The target is a DNA-binding protein with an HTH domain from Acidovorax.

Target sequence: MTLMTLPQFRESLQAVLRSADLPALHGQMQALAQQLGFEHFVYALRVPENFTQSSILMVDGYPPGWTDHYMAQAHHAHDPVIRYCSRNILPVLWHEVPGGGPCPNARRVMGEAAEHGLRTGLSVPLHTPHGELGILSGTVSRTGRAAQADMAQVQAHAHLLATHVHEAMRRLAPMPLQPPALSPREQQVLRWAADGKTSWEISCLLHISERTANFHLHTVAQKLGVFSRQHAIARALLLGLIQPSPF

Starting minibinder sequence: MPRVRARLRLVALTDDYLELEVDLVADTGYSQTFYLLIKPPSRDRAANRARARRISRDLARIFAAELAQ

A model of the two together, with the target as the first chain:
């Protein structure tokens, strides 16, 4: 397989990014995946709302019947690729994934994937500031060292593809992906609260009254649909609404 | 055992893909929504609807089982 030139690849990435809807995104992903040498692909995106509520968006390019079987068997619970991608940022070749060895359930997931033609592949995790986990996977039915070398050769391309697909999916998502906006003052107050400061201490740090600090914390809790400071902090961190102070 | 209600919406069915929305809500307050664009569709429209219902039931069963643990 001949590797695409950077200008050619950049053009293909722009087509992905500019997709008009999810079906168009799928078509652009199909075309680019084929140019990278993948026979099959998937992009799955988990978007949290809070710790008990989330959405899963999936654009599926897998062979007939595999996705249905995967869901029917709850394979996500034992999929060693998902486990790796949940905890790591580097692309991974499937033959290098830990847990394909001694864990019988992980071996069953990979064995059943191979029966459906998903034999050699790579996956790219994306972790965003908004608590999102995206996983792009590309696969072929060939096996052996040549197939593994082909996957290794396109890891950087697959990583860039994953980022562009993610951005397109954020724009095209059928539901709002943005949590309620916090004002700059609400963010300041909540960051200090997350750092363990009392309302009195926050009032001193920000040169406001304790009543005003409490008002902001209450407003944040209401915006986030929770009723305690502890829950407001936890949800804001989950969704990336507060972060350590910038430079 | 938590009870899970599933709401299925068949968003689009074309020659090239089947687009589904499956909203799962447990009586415990947990929820999960799936937005799936999957391939290949059947040429038979009734078969695609049956597939979508099967997926919805499987996801609901799995969600309930996970919450029971």
């Amino acid at each position: 397989m001949t590797l695409m030139t950077l200008p050619q690849f950049r053009e293909s990435l722009q087509a992905v990014l500019r997709s008009a809807d999810l079906p168009a995104l799928h078509g652009q992903m199909q075309a680019l995946a084929q140019q990278l040498g993948f026979e099959h692909f998937v992009y799955a995106l988990r978007v949290p709302e809070n710790f008990t509520q989330s959405s899963i968006l999936m654009v599926d390019g897998y062979p007939p019947g595999w996705t249905d079987h995967y869901m029917a068997q709850a394979h996500h619970a034992h999929d060693p690729v998902i486990r790796y991608c949940s905890r790591n940022i580097l692309p991974v070749l499937w033959h290098e994934v830990p847990g394909g060895g001694p864990c019988p359930n992980a071996r069953r997931v990979m064995g059943e994937a191979a029966e459906h033609g998903l034999r050699t592949g790579l996956s790219v995790p994306l972790h965003t500031p908004h608590g999102e986990l995206g996983i792009l996977s590309g696969t072929v039915s060939r096996t052996g060292r040549a197939a593994q070398a082909d996957m290794a050769q396109v890891q950087a391309h697959a990583h860039l593809l994953a980022t562009h697909v993610h951005e397109a999916m954020r724009r095209l998502a059928p539901m709002p992906l943005q949590p309620p906006a916090l004002s700059p003052r609400e963010q300041q107050v909540l960051r200090w609260a997350a750092d363990g400061k009392t309302s009195w201490e926050i009032s001193c740090l920000l040169h406001i009254s304790e009543r005003t600090a409490n008002f902001h914390l209450h407003t944040v809790a209401q915006k986030l649909g929770v009723f305690s400071r502890q829950h407001a902090i936890a949800r804001a961190l989950l969704l990336g609404l507060i972060q350590p102070s910038p430079f | 055992m938590p009870r899970v209600r599933a709401r299925l919406r068949l968003v689009a069915l074309t020659d090239d893909y089947l687009e589904l929305e499956v909203d799962l809500v447990a009586d415990t307050g947990y929820s999960q929504t799936f937005y799936l664009l999957i391939k290949p569709p059947s040429r038979d429209r009734a078969a695609n609807r049956a597939r979508a219902r099967r997926i919805s039931r499987d996801l609901a069963r799995i969600f309930a089982a996970e919450l029971a643990q």

All structures and binding outcomes described here come from computational prediction, not from measurement.

## Mutant 1: I55K+R61I

Predicted binding for I55K+R61I is much weaker than for the parent, the best design so far. Both swaps lie in the binder's helix, where Ile55 grazes target Asp68 and Met71, and Arg61 hydrogen-bonds to the backbone of target Ala72. Isoleucine cannot make that side-chain bond, and lysine brings charge near a methionine. The mutant has no reliable placement on the target, and either swap could be responsible.

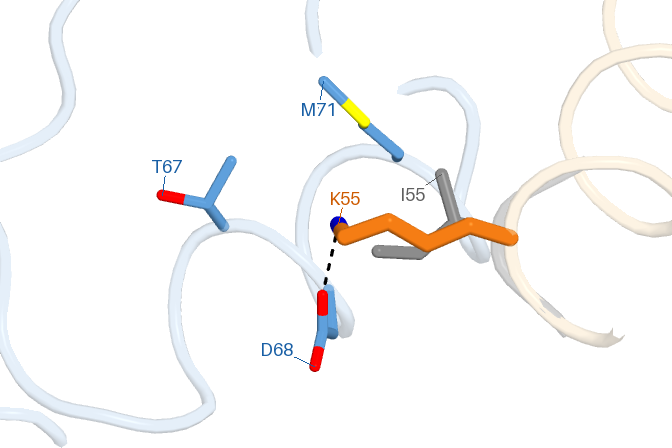
I55K beside target Thr67, Asp68 and Met71, with the old side chain gray, the new one orange and target residues blue. Dashes in these pictures mark polar contacts in a single prediction; the discussion ignores those that don't recur across predictions.

## Mutant 2: L36E

L36E scores far below the parent. Leu36, in the binder's third strand, rests against target Met58 and Met71. With glutamate there, no dependable complex emerges. A plausible cause is the negative charge, placed beside two nonpolar side chains and near target Asp60.

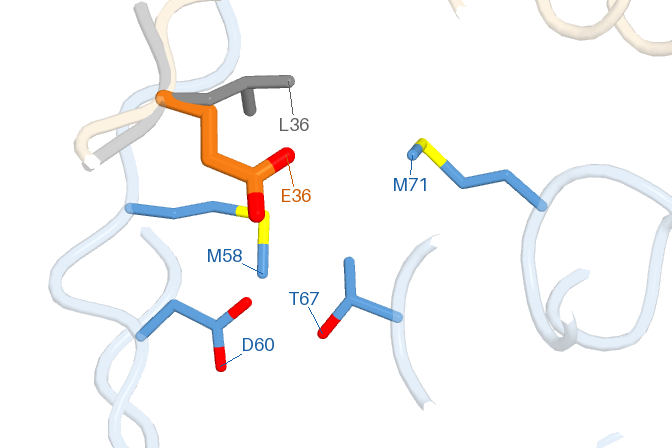
L36E with target Met58, Asp60, Thr67 and Met71.

## Mutant 3: Y30F+L37Y

Y30F+L37Y is predicted to be tolerated, scoring about level with the parent, which is retained. Both positions are in the third strand. Phe30 touches target Thr52 just as Tyr30 does. Tyr37 keeps the leucine's backbone hydrogen bonds to target Met58 and Asp60 and its contacts with Leu22 and Val59, but trades Pro23 and His26 for Leu57.

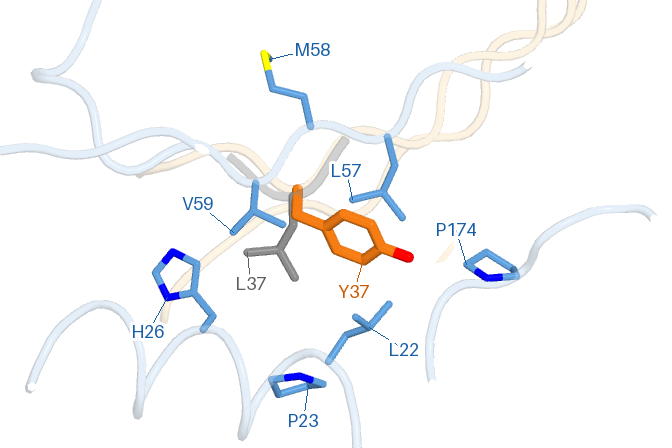
L37Y among target Leu22, Pro23, His26, Leu57 and Val59.

## Mutant 4: L36Q

L36Q is strongly favored by the calculation and becomes the parent. Gln36 gives up the leucine's contact with target Met71, keeps Met58 and adds a hydrogen bond to Asp60. Binder Phe34 now reaches both methionines, while binder Tyr35 exchanges target Met175 for Leu22, and binder Pro40 leaves target Pro64.

Glutamine and glutamate are nearly the same size, so their opposite outcomes point to chemistry: a neutral amide can donate a hydrogen bond to Asp60, whereas a carboxylate would repel it.

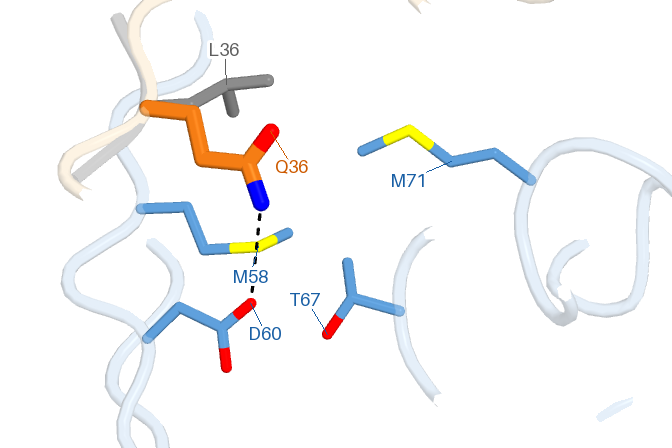
L36Q with target Met58, Asp60, Thr67 and Met71.

## Mutant 5: Y30F+L37W

With Y30F+L37W, predicted binding falls far below that of the Gln36 parent. There, Tyr30 touches target Thr52, and Leu37 lies against target Leu22, Pro23 and His26. The mutant cannot be placed with confidence. Tryptophan may be hard to fit into the leucine's space, but this pair cannot separate the two swaps.

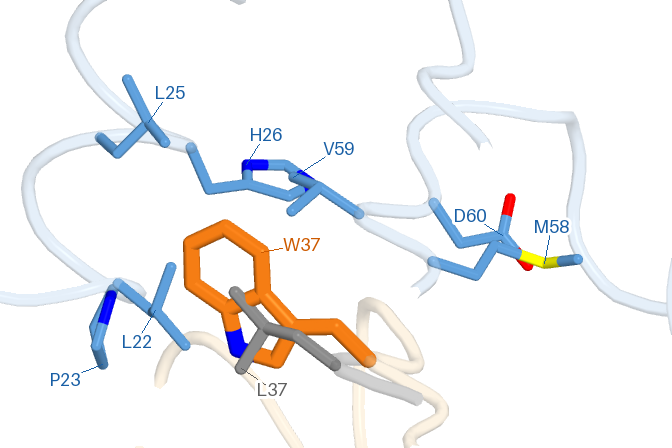
L37W overlaid on the parent's pose, near target Leu22, Pro23, His26 and Val59.

## Mutant 6: L37W

L37W alone is predicted to be severely damaging. Again no convincing complex forms, so this swap suffices to disrupt the modelled interface. In this parent, the bulky ring may disturb the backbone bonds that position 37 makes with target Met58 and Asp60.

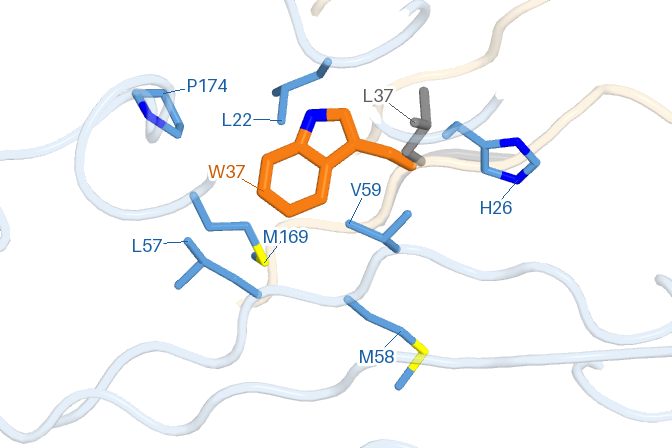
L37W with target Leu22, Leu57, Met58, Met169 and Pro174.

## Mutant 7: E19Q+K39R

E19Q+K39R scores below the parent. In the second strand, Glu19 only brushes target Pro23, whereas Gln19 meets Pro174. In the loop after the third strand, Lys39 leans on target His26; Arg39 adds hydrogen bonds to that residue and to the backbone of target Asp60 and Tyr62, plus a salt bridge with Asp60.

Binder Leu13, Thr14 and Tyr17 also gain contacts, but binder Leu37 loses target Pro23 and His26, and binder Tyr35 loses Leu22. The lost packing may outweigh the new polar bonds.

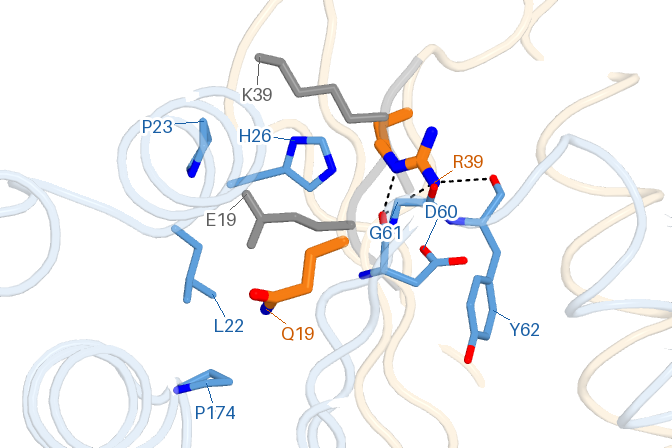
E19Q+K39R with target Pro23, His26, Asp60, Tyr62 and Pro174.

## Mutant 8: Y30F

Y30F on its own is heavily disfavored by the calculation. The swap removes only a hydroxyl group, and the ring still sits against target Thr52. The contacts do not explain so large a drop.

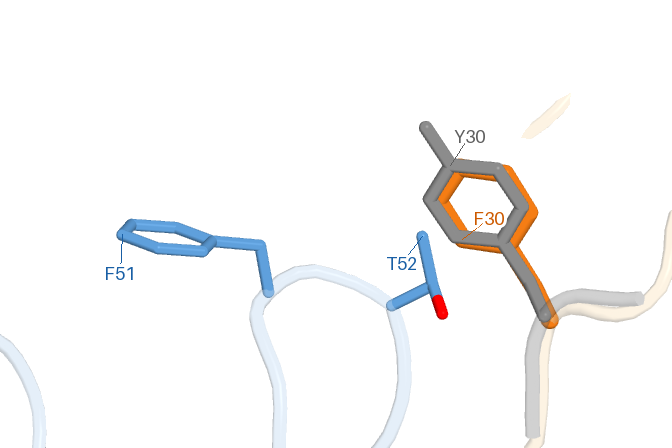
Y30F beside target Phe51 and Thr52.

## Mutant 9: F34L

Predicted binding is much weaker with F34L. In the parent's third strand, Phe34 spans target Ile56, Met58 and Met71. Leucine is also hydrophobic, yet the mutant finds no settled position, suggesting that this patch needs the reach or flat face of a ring.

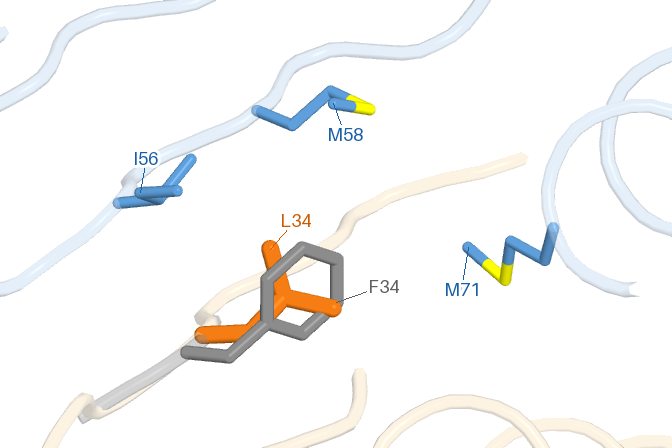
F34L with target Ile56, Met58 and Met71.

## Mutant 10: K39P

K39P lands far below the parent in the prediction. The loop residue Lys39 lies along target His26, and with proline the binding mode becomes uncertain. Proline lacks lysine's reach and constrains the backbone, either of which could matter just beyond the paired strand.

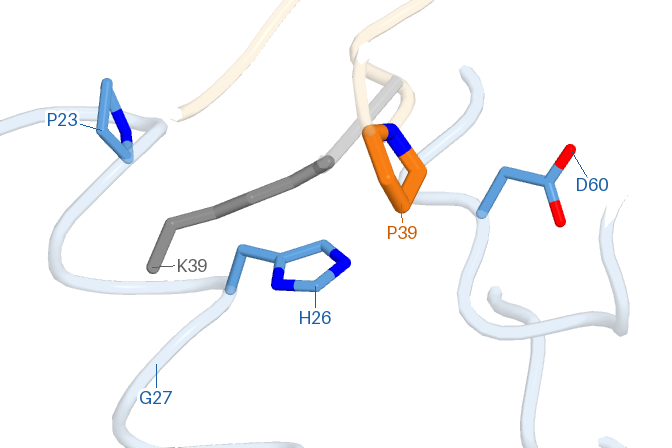
K39P near target Pro23, His26, Gly27 and Asp60.

## Mutant 11: Y35D+R51K

The calculation strongly disfavors Y35D+R51K. Tyr35 covers target Leu22, Leu57 and Pro174 while its backbone bonds to Ile56 and Met58. Arg51, in the binder's helix, forms a salt bridge with target Asp68. No trustworthy pose results. Lysine preserves the positive charge, so aspartate on a nonpolar patch is the likelier problem, though neither swap is tested alone.

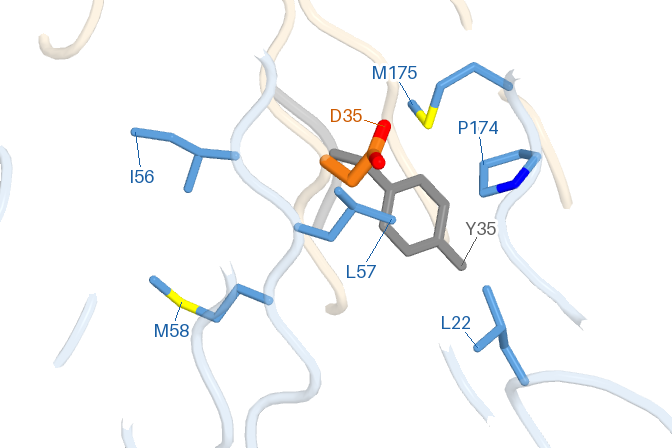
Y35D overlaid on the parent's pose, near target Leu22, Leu57, Pro174 and Met175.

## Mutant 12: Y30D+Y35R

Y30D+Y35R is predicted to be very damaging. Charged side chains replace the rings that meet target Thr52 and the Leu22, Leu57 and Pro174 patch, and the complex is left poorly defined. Both charges at position 35 have now accompanied large losses, consistent with a need for nonpolar surface, although each comes with a second swap.

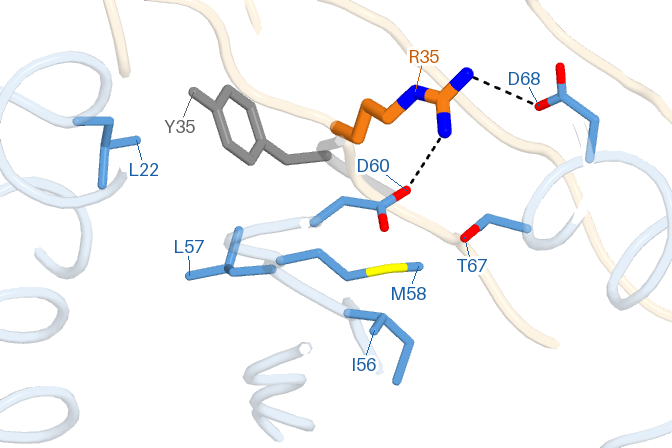
Y35R with target Leu22, Ile56, Leu57, Met58 and Asp60.

## Mutant 13: F34P+E66F

F34P+E66F scores far below the parent and yields no credible docking. Proline removes the ring that covers target Ile56, Met58 and Met71, and it generally suits strands poorly. In the binder's helix, phenylalanine cannot reproduce Glu66's hydrogen bond to target His76. Either change could account for the result.

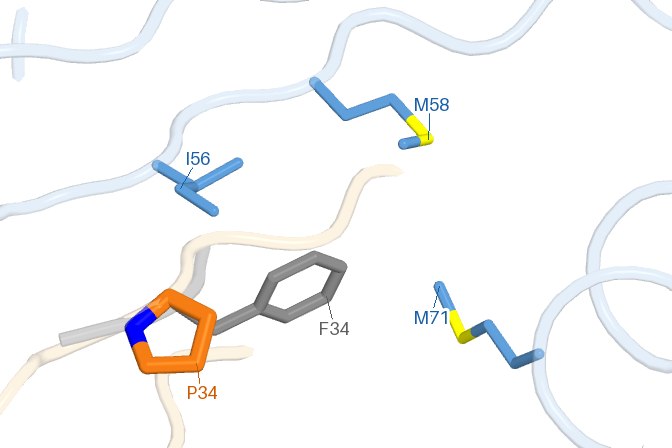
F34P overlaid on the parent's pose, beside target Ile56, Met58 and Met71.

## Mutant 14: L37W+I38Y

Predicted binding is stronger with L37W+I38Y, and this mutant becomes the parent. Trp37 keeps the backbone bonds and the contact with target Leu22, leaving Pro23 and His26 for Leu57, Met58, Met169 and Pro174. Binder Leu13 and Thr14 take up target Pro23. Binder Tyr17 gains target Leu22 as Tyr35 loses it, and Gln36 loses target Met58.

Since L37W alone scores far below the same parent, I38Y is what makes tryptophan acceptable. Yet Ile38 has no consistent target contact and Tyr38 only skims Asp60, so the effect may be indirect, perhaps through the seating of the strand's end.

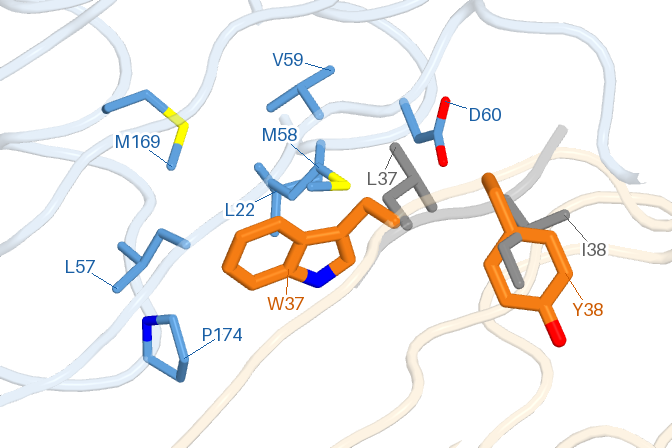
L37W+I38Y with target Leu22, Leu57, Asp60, Met169 and Pro174.

## Mutant 15: T14S+Y30F

T14S+Y30F is predicted to be advantageous and is carried forward. In the first strand, the smaller Ser14 gives up the threonine's contact with target Pro23, while Phe30 stays against target Thr52. Binder Leu13 gains target Leu22, binder Lys39 hydrogen-bonds to target Gln30, and binder Tyr35 loses target Met175. Y30F alone is strongly disfavored in an earlier parent, so its effect may depend on context, and neither swap can claim the gain.

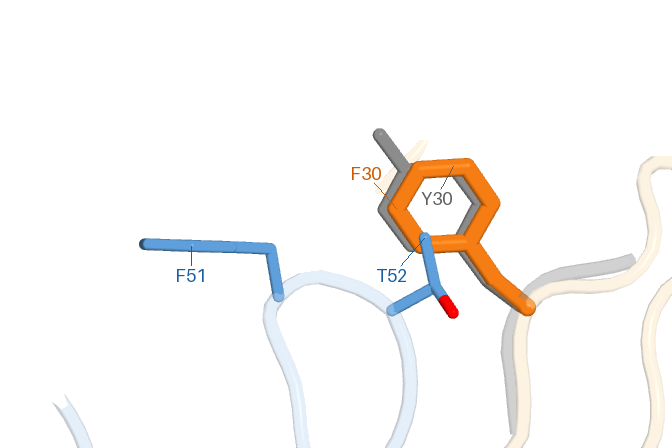
Y30F beside target Phe51 and Thr52.

## The resulting design

The best design carries T14S+Y30F+L36Q+L37W+I38Y. It scores far above the starting minibinder, with a confidently predicted interface.

Final sequence: MPRVRARLRLVALSDDYLELEVDLVADTGFSQTFYQWYKPPSRDRAANRARARRISRDLARIFAAELAQ

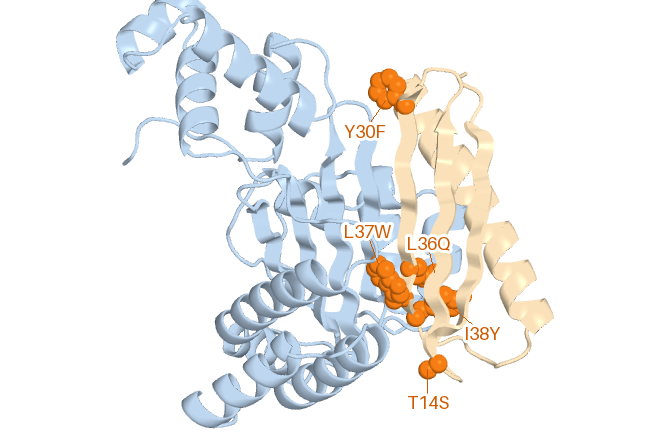
The final complex, with the target pale blue, the binder pale orange and side chains that differ from the start as orange spheres.

## What the target favors

The predictions favor a binder strand whose residues 31, 33, 35 and 37 pair through backbone hydrogen bonds with the target's stretch from Thr52 to Asp60. On one face, they favor phenylalanine at 34 over target Ile56, Met58 and Met71, and neutral glutamine at 36 bonding to Asp60. On the other, Tyr35 and Trp37 cover the nonpolar surface around target Leu57 and Pro174, with tryptophan favored only alongside Tyr38.

Around this strand, the modelled interface uses binder Leu13 and Tyr17 against target Leu22 and Pro23, a ring at 30 against target Thr52, and Lys39 bonding to target Gln30. The binder's helix offers Arg51 and Arg54 to target Asp68, Ile55, Leu59 and Ile62 to target Met71, and Glu66 to target His76, though none of these helix residues is tested singly.

The calculations disfavor glutamate at 36, leucine at 34 and proline at 39, and probably also proline at 34 and charge at 35. Extra polar bonds do not guarantee a higher score, and swaps at 30 and 37 are best judged together with the rest of the sequence.